Fitting a helical minibinder to a charged protein surface

The target, an archaeal DUF302 domain-containing protein, offers a largely helical site crowded with lysines and acidic residues. A binder must complement these mixed charges while finding nonpolar surface to pack against, much of it on the stems of long, flexible side chains.

Target sequence: MAKLYKTTTQKTPDEFIGDFKQNAKSQGFIVRKVFNMMEEFKSHGVEVDEKCEFHSIMVCNPQKAYKSIRENPIRGAILLPPKQVVVYKDDEGKTNIAYLALGTRIVSELLPEDKKFQKGLPESCEKIIKLIDGVK

Starting binder, 90 residues: MSLKELEQEALEMYEEFLSLYVDLLPIAEENGNPEVYEKADNMQKEASDKLDIIIDMPDSEAEEALEIYIEYMKEQIAEIRRMIEEEEAQ

Folding the sequences together gives this model.
Amino acid sequence: MAKLYKTTTQKTPDEFIGDFKQNAKSQGFIVRKVFNMMEEFKSHGVEVDEKCEFHSIMVCNPQKAYKSIRENPIRGAILLPPKQVVVYKDDEGKTNIAYLALGTRIVSELLPEDKKFQKGLPESCEKIIKLIDGVK
Amino acid sequence: MSLKELEQEALEMYEEFLSLYVDLLPIAEENGNPEVYEKADNMQKEASDKLDIIIDMPDSEAEEALEIYIEYMKEQIAEIRRMIEEEEAQ
Repeated sequence: MAKLYKTTTQKTPDEFIGDFKQNAKSQGFIVRKVFNMMEEFKSHGVEVDEKCEFHSIMVCNPQKAYKSIRENPIRGAILLPPKQVVVYKDDEGKTNIAYLALGTRIVSELLPEDKKFQKGLPESCEKIIKLIDGVK
Repeated sequence: MSLKELEQEALEMYEEFLSLYVDLLPIAEENGNPEVYEKADNMQKEASDKLDIIIDMPDSEAEEALEIYIEYMKEQIAEIRRMIEEEEAQ
């Protein structure tokens, strides 16, 4: 089963992202990249609403990610490790966070012989949720 | 149940436990109950370590170990649900 984890914060998107980076680092995760998607759209010629804010955080645990790729490289094409936390403003200006957590059932359907990944990916997803909750 | 069915059940029970574990932590934090954190962390580590051992077993040994683990996890899920109820009652 997949879970779309959704929550809100009183922090601005930039404040949340900064705190998330610090919390992630303290727990052995890194934020590989933060995409400001409005700037990405503008850089490709899309006219955007200047009030719109939408960020994509690429987070991973590098020790576990490397080990996971070495154990079974095909994991990298699909779900290595949970990579994307989105942060956006809703119509009322409130900061929202969303994260797609993949469950054991979905991983077992995609990679039925990979029992270690069937355990490990949901574990990593729950840790990402914990990182979010710790700073929201 | 086949070995694959037992593996899937064990993995799904572990996932259910993880979800409850994550639900418990903010409630216990709001209540200021560090002993609940410690107990929950110990439960999660034990459940994870036991499952890791089973995943590495040869198939001939894994079936009985999974049956024992599933019963163990029923108890852990019941206990963490009770812990959540107790924290919510505060």

The binder lays its first helix along the site, while its second meets target Lys115, Lys116, Lys119 and Glu123. All structures and binding effects here come from evaluating modelled interfaces, not from measurement. Each round makes two swaps in the binder and compares the result with the baseline, the best design so far.

Round 1 tries E15K and V22F. Binding-wise, the variant is predicted to be severely impaired. In the baseline, Glu15 rests on target Gly103 and hydrogen-bonds to the Thr104 backbone, while Val22 lies against target Glu126. Charge reversal or aromatic bulk could disturb this fit, but the variant cannot be placed reliably, so the cause stays open.

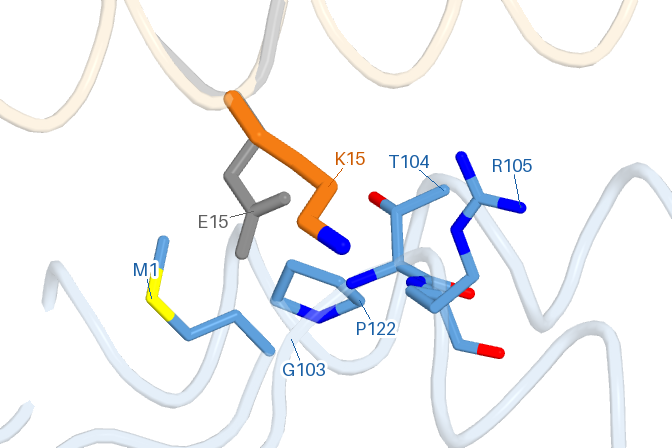
E15K near target Gly103, Thr104 and Arg105, overlaid on the earlier pose, with the old side chain gray, the new one orange and target residues blue. These views use one predicted model apiece and draw its polar contacts as dashes; only those that persist from model to model count as bonds in the text.

Round 2 brings S19E and S48Q. Predicted binding is far worse than the baseline's, again without a dependable pose. Ser19 only brushes target Lys3 and Glu126, whereas Ser48 hydrogen-bonds to target Lys119 and Glu123. Longer side chains may not fit where these serines sit.

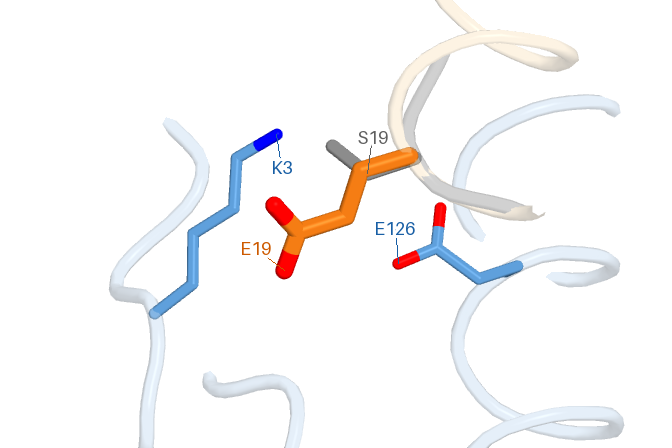
S19E beside target Lys3 and Glu126, overlaid on the earlier pose.

Round 3 pairs L18M with E29R. For binding, the pair is predicted to be beneficial. Met18 keeps leucine's packing on target Glu126 but leaves Glu123. Arg29 grazes target Lys130, where Glu29 had no lasting contact, and binder Val22 gains packing on target Ile129. That added nonpolar contact may help, though neither swap can be credited alone. Both enter the baseline.

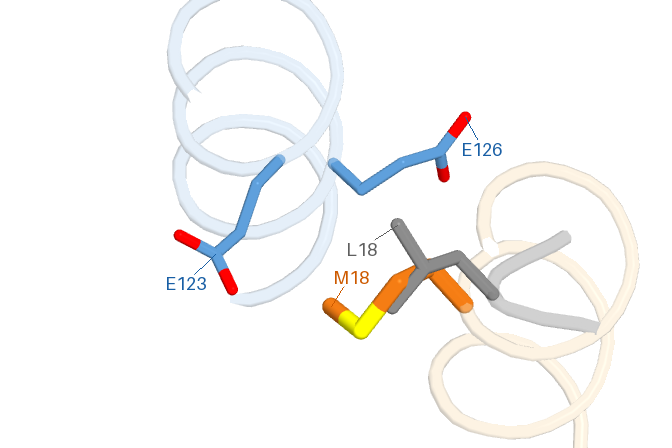
L18M with target Glu123 and Glu126.

Round 4 tests E7L and E15Q. Versus the baseline, the variant is predicted to bind about equally well. Leu7 still packs on target Lys115 but cannot form glutamate's salt bridge; binder Asp59 picks one up with that lysine, perhaps compensating. Gln15 has less contact with target Thr104 but preserves the hydrogen bond to its backbone. Neither swap is kept.

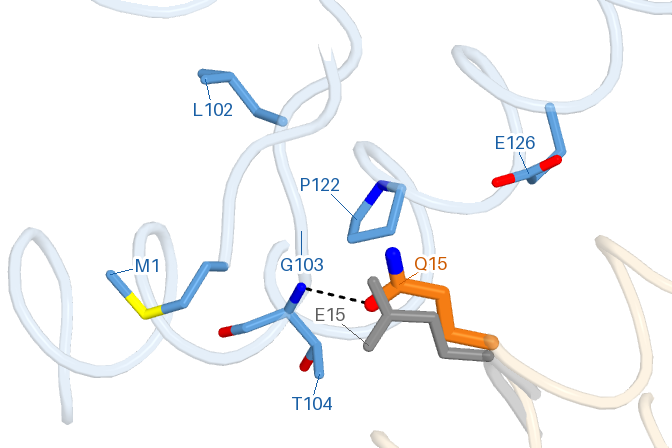
E15Q with target Gly103 and Thr104.

Round 5 introduces Q8L and P26N. Predicted affinity improves greatly. Leu8 gives up glutamine's hydrogen bond to target Ser108 and only skims that area. Asn26 packs on target Asp133, which proline hardly reached, and packing on target Thr104 passes from binder Glu15 to Glu12. These modest changes do not fully explain the gain; removing a proline may also let the first helix settle better. Both swaps join the baseline.

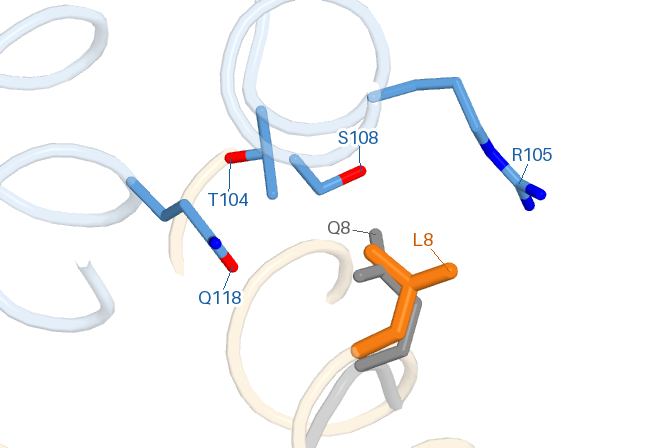
Q8L with target Thr104, Arg105 and Ser108.

Round 6 makes S19Y and L25E. The binder bearing them falls far short of the baseline in predicted binding. Ser19, which now hydrogen-bonds to target Lys3, gives way to a ring lying on target Glu126. Glu25 adds a salt bridge to leucine's packing on target Lys130, but binder Val22 loses target Ile129. An exposed ion pair may be poor payment for those losses. The baseline stands.

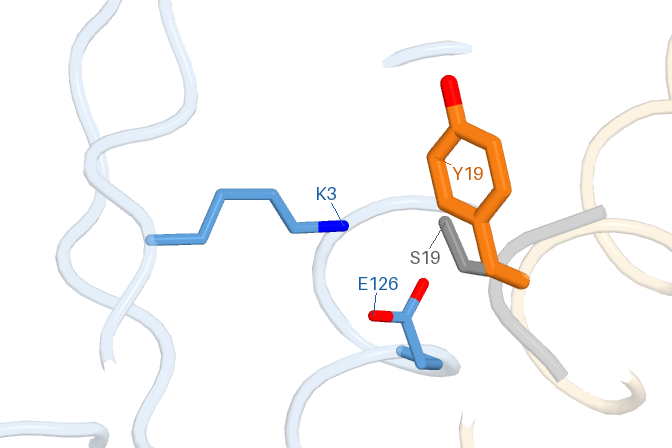
S19Y with target Lys3 and Glu126.

Round 7 combines E12L and V22T. The variant's modelled binding is heavily impaired. Leu12 packs on target Thr104 and Arg105 but forfeits the salt bridge to the arginine. Val22 covered target Glu126, Ile129 and Lys130; Thr22 merely hydrogen-bonds to Glu126, and binder Met18 loses its packing too. Putting a hydroxyl in place of a methyl plausibly spoils a nonpolar patch. The pair is dropped.

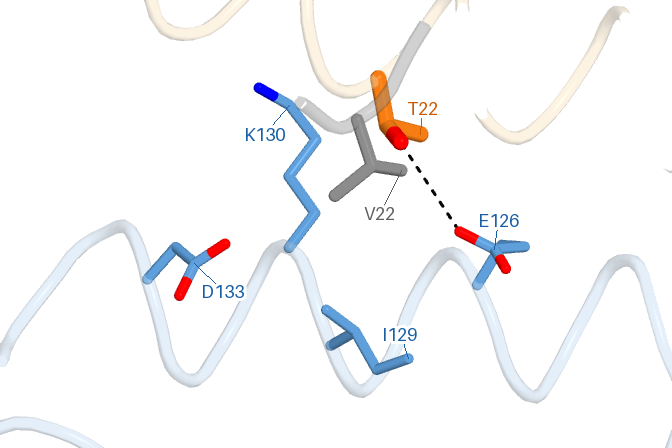
V22T with target Glu126, Ile129 and Lys130.

Round 8 couples V22T with K39R. Binding is expected to be much worse than the baseline's. Neither Lys39 nor Arg39 holds on to the target, so suspicion falls on Thr22, which retains only Lys130 of valine's three target partners. Binder Met18 again loses target Glu126. Matching valine's shape is apparently not enough here.

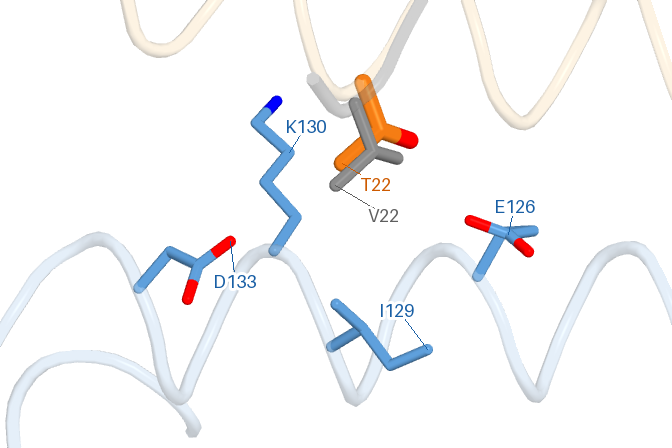
V22T among target Glu126, Ile129, Lys130 and Asp133.

Round 9 takes M1S and S19H. For predicted binding, the pair is detrimental. Binder position 1 has no stable target contact either way. His19 packs on and hydrogen-bonds to target Glu126, abandoning serine's bond to Lys3. That exchange is the likelier cause, and the baseline is unchanged.

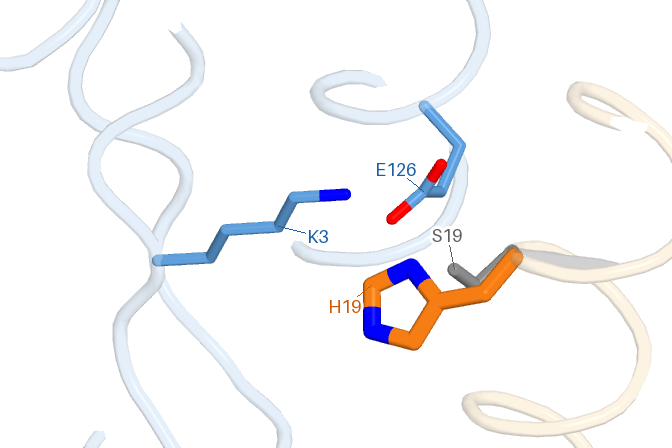
S19H with target Lys3 and Glu126.

Round 10 applies E12L and E64A. In the prediction, the variant is about as good a binder as the baseline. Position 64 stays off the interface. Leu12 again trades the salt bridge with target Arg105 for packing, suggesting that the arginine's stem is an adequate partner. This points further to V22T as the problem in round 7. Neither swap is adopted.

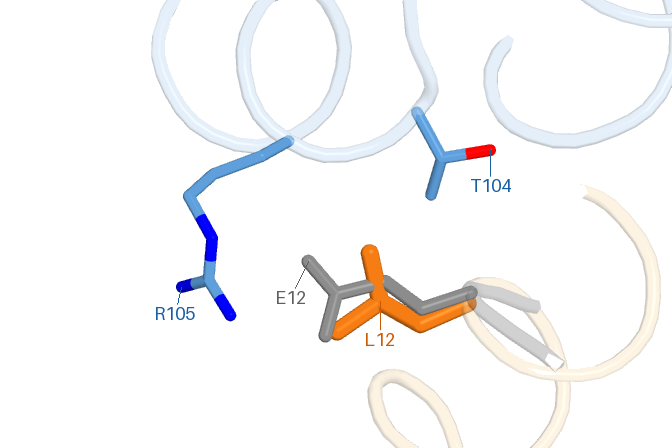
E12L with target Thr104 and Arg105.

Round 11 tries K4E and S48T. Computed affinity worsens sharply, and no trustworthy pose emerges. Lys4 scarcely reaches target Pro112, while Ser48 makes hydrogen bonds with target Lys119. Threonine's extra methyl might crowd this junction, although the charge reversal at position 4 could also contribute.

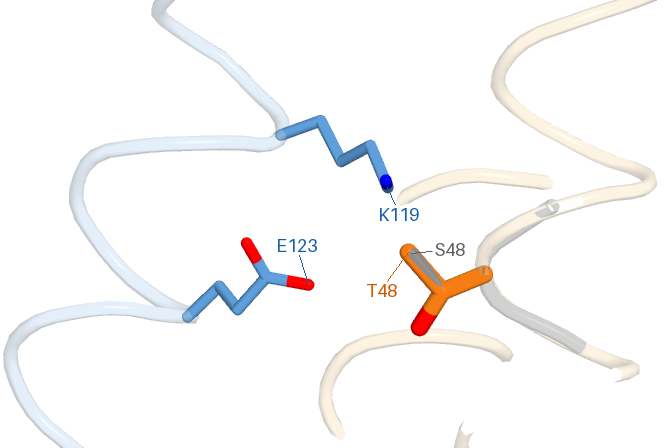
S48T near target Lys119 and Glu123, overlaid on the earlier pose.

Round 12 joins E15V and R29H. This binder is predicted to underperform the baseline by a wide margin. Val15 touches target Pro122 but has no polar group to replace glutamate's hydrogen bonds with Thr104. His29 loses the bond that Arg29 now makes to the backbone of target Asp133. Binder Ser19, Val22 and Asn26 shed contacts as well, suggesting a loosened helix.

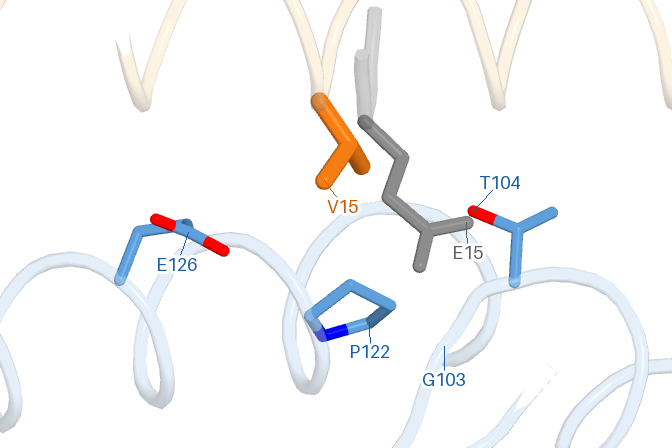
E15V with target Gly103, Thr104 and Pro122.

Round 13 tests S19R and L25Y. Predicted binding is essentially unchanged. Arg19 packs on target Glu126 but brings a like charge near Lys3, serine's former partner. Tyr25 takes over leucine's packing on target Lys130, joined by binder Tyr21. Gains and losses may cancel, and losing the Lys3 bond is evidently not always decisive. The baseline is retained.

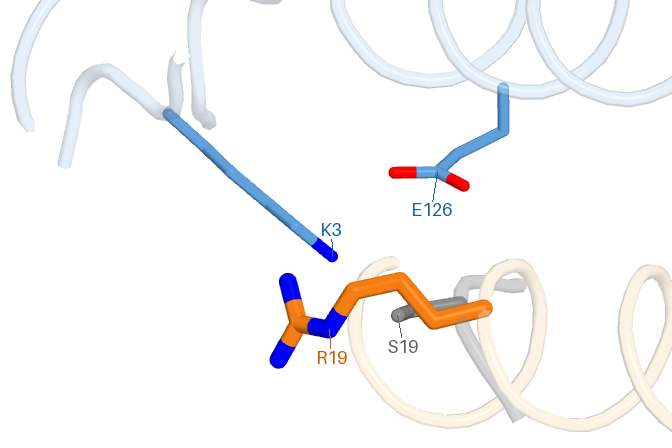
S19R with target Lys3 and Glu126.

Round 14 brings together S19H and V22T. Modelled binding is far below the baseline's. Both new residues hydrogen-bond to target Glu126, but the bond to target Lys3 and the packing on Ile129 disappear. The drop exceeds that of round 9, which also carries His19, again implicating the loss of valine.

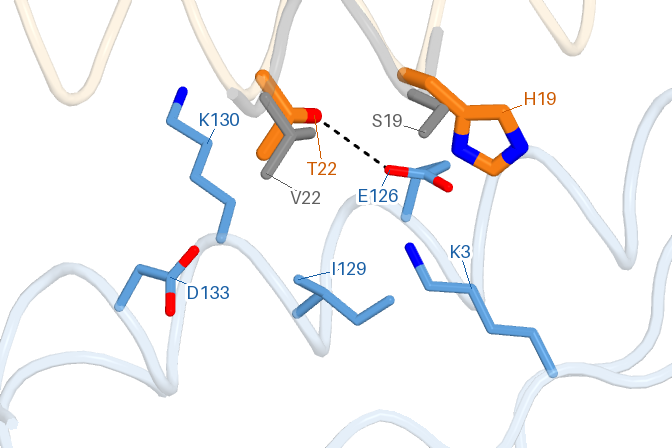
V22T and S19H with target Lys3, Glu126, Ile129 and Lys130.

Round 15 makes E15D and N26K. For binding, the pair is predicted to be neutral. Asp15 preserves the hydrogen bond to the backbone of target Thr104, though it lies near the like-charged Glu126. Lys26 packs on target Asp133 as asparagine did, while approaching positive Lys136. The retained contacts probably explain the tolerance. Neither swap carries forward.

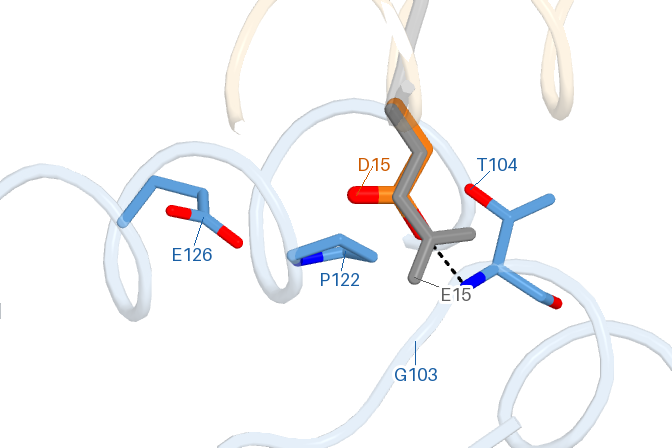
E15D with target Gly103, Thr104 and Glu126.

Round 16 pairs R29N with D56Q. Versus the baseline, the variant is predicted to be the weaker binder. Asn29, probably too short, loses the bond to the backbone of target Asp133, and neutral Gln56 loses the salt bridge with target Lys116. New hydrogen bonds from binder Asn26 and Tyr37 do not seem to make up for this, and the pair is set aside.

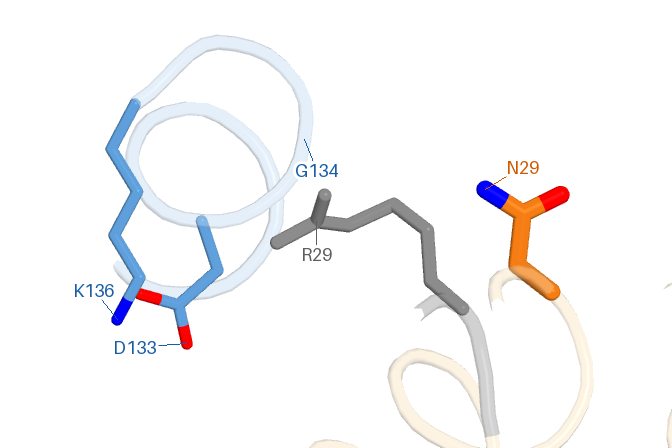
R29N with target Asp133, Gly134 and Lys136.

Round 17 introduces N26S and S48E. Expected affinity declines. Ser26 maintains the packing on target Asp133. Glu48 gives up serine's hydrogen bonds to target Lys119 and forms a salt bridge with Lys127, but presses against the like-charged Glu123. Position 48 thus looks the more probable source of the loss.

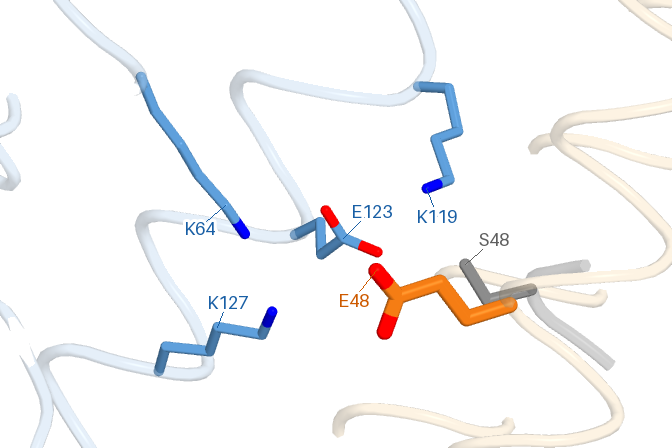
S48E with target Lys119, Glu123 and Lys127.

Round 18 combines L8F and E12D. The binder bearing them lags far behind the baseline in predicted binding. Phe8 packs on target Ser108, which leucine only skimmed. Asp12 loses the salt bridge to target Arg105 and most contact with Thr104. Unlike Leu12, it supplies no packing in return, which may matter, as may the bulk of Phe8.

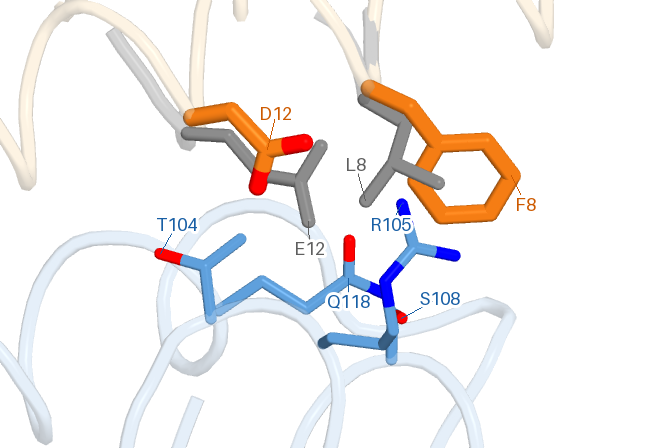
L8F and E12D with target Thr104, Arg105 and Ser108.

Round 19 tries L11F and Y14K. Binding-wise, the prediction is a large impairment. Phe11 adds target Thr104 and Lys115 to leucine's partners, Gln118 and Lys119. Lys14 forms a salt bridge with target Glu123 but loses tyrosine's packing on that residue and Lys119. Losing the ring or crowding position 11 could each outweigh the new contacts, and neither swap is kept.

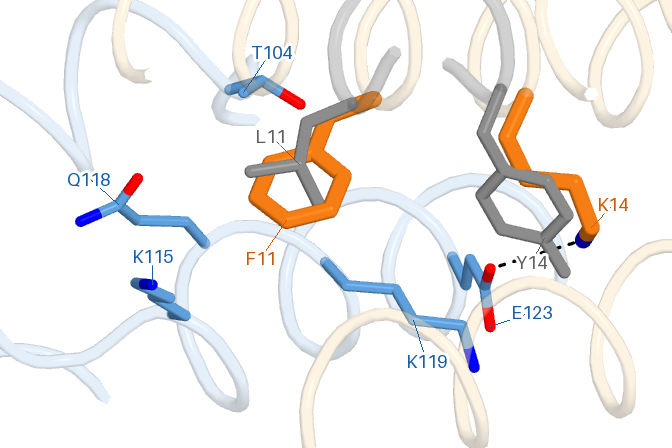
L11F and Y14K with target Thr104, Lys115, Gln118, Lys119 and Glu123.

The best design overall comes from round 5 and carries Q8L, L18M, P26N and E29R. It has a confidently modelled interface and is predicted to bind far better than the starting design.

Final binder: MSLKELELEALEMYEEFMSLYVDLLNIARENGNPEVYEKADNMQKEASDKLDIIIDMPDSEAEEALEIYIEYMKEQIAEIRRMIEEEEAQ

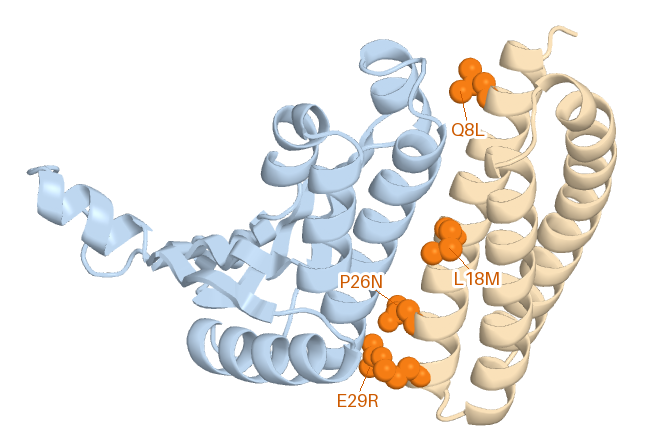
The final complex, with the target pale blue, the binder pale orange and side chains that differ from the start as orange spheres.

For this target, the predictions favor a first helix with well-fitted packing along its length: Leu11 and Tyr14 around target Lys119, Met18 on Glu126, and leucine or tyrosine at 25 on Lys130. The clearest preference is for nonpolar Val22 against target Glu126, Ile129 and Lys130. Binder position 15 appears to need a hydrogen-bond acceptor for the Thr104 backbone, whether glutamate, glutamine or aspartate. Position 12 accepts glutamate or leucine against target Arg105, and nothing tried improves on Ser19 beside target Lys3. The favored design also has leucine at 8, a helix free of proline at 26, and a long arginine at 29 reaching target Asp133.

On the second helix, the predictions favor small Ser48 beside target Lys119, with Leu51 and Ile55 packing on lysines and Asp52 and Asp56 pairing with their charges, though of these only 48 and 56 are varied. They argue against threonine at 22, lysine or valine at 15, larger residues at 48 and shorter ones at 29, with the caution that every swap is judged alongside another. Even on this charged surface, a new salt bridge is no assurance of better predicted binding when it comes at the cost of existing packing or hydrogen bonds.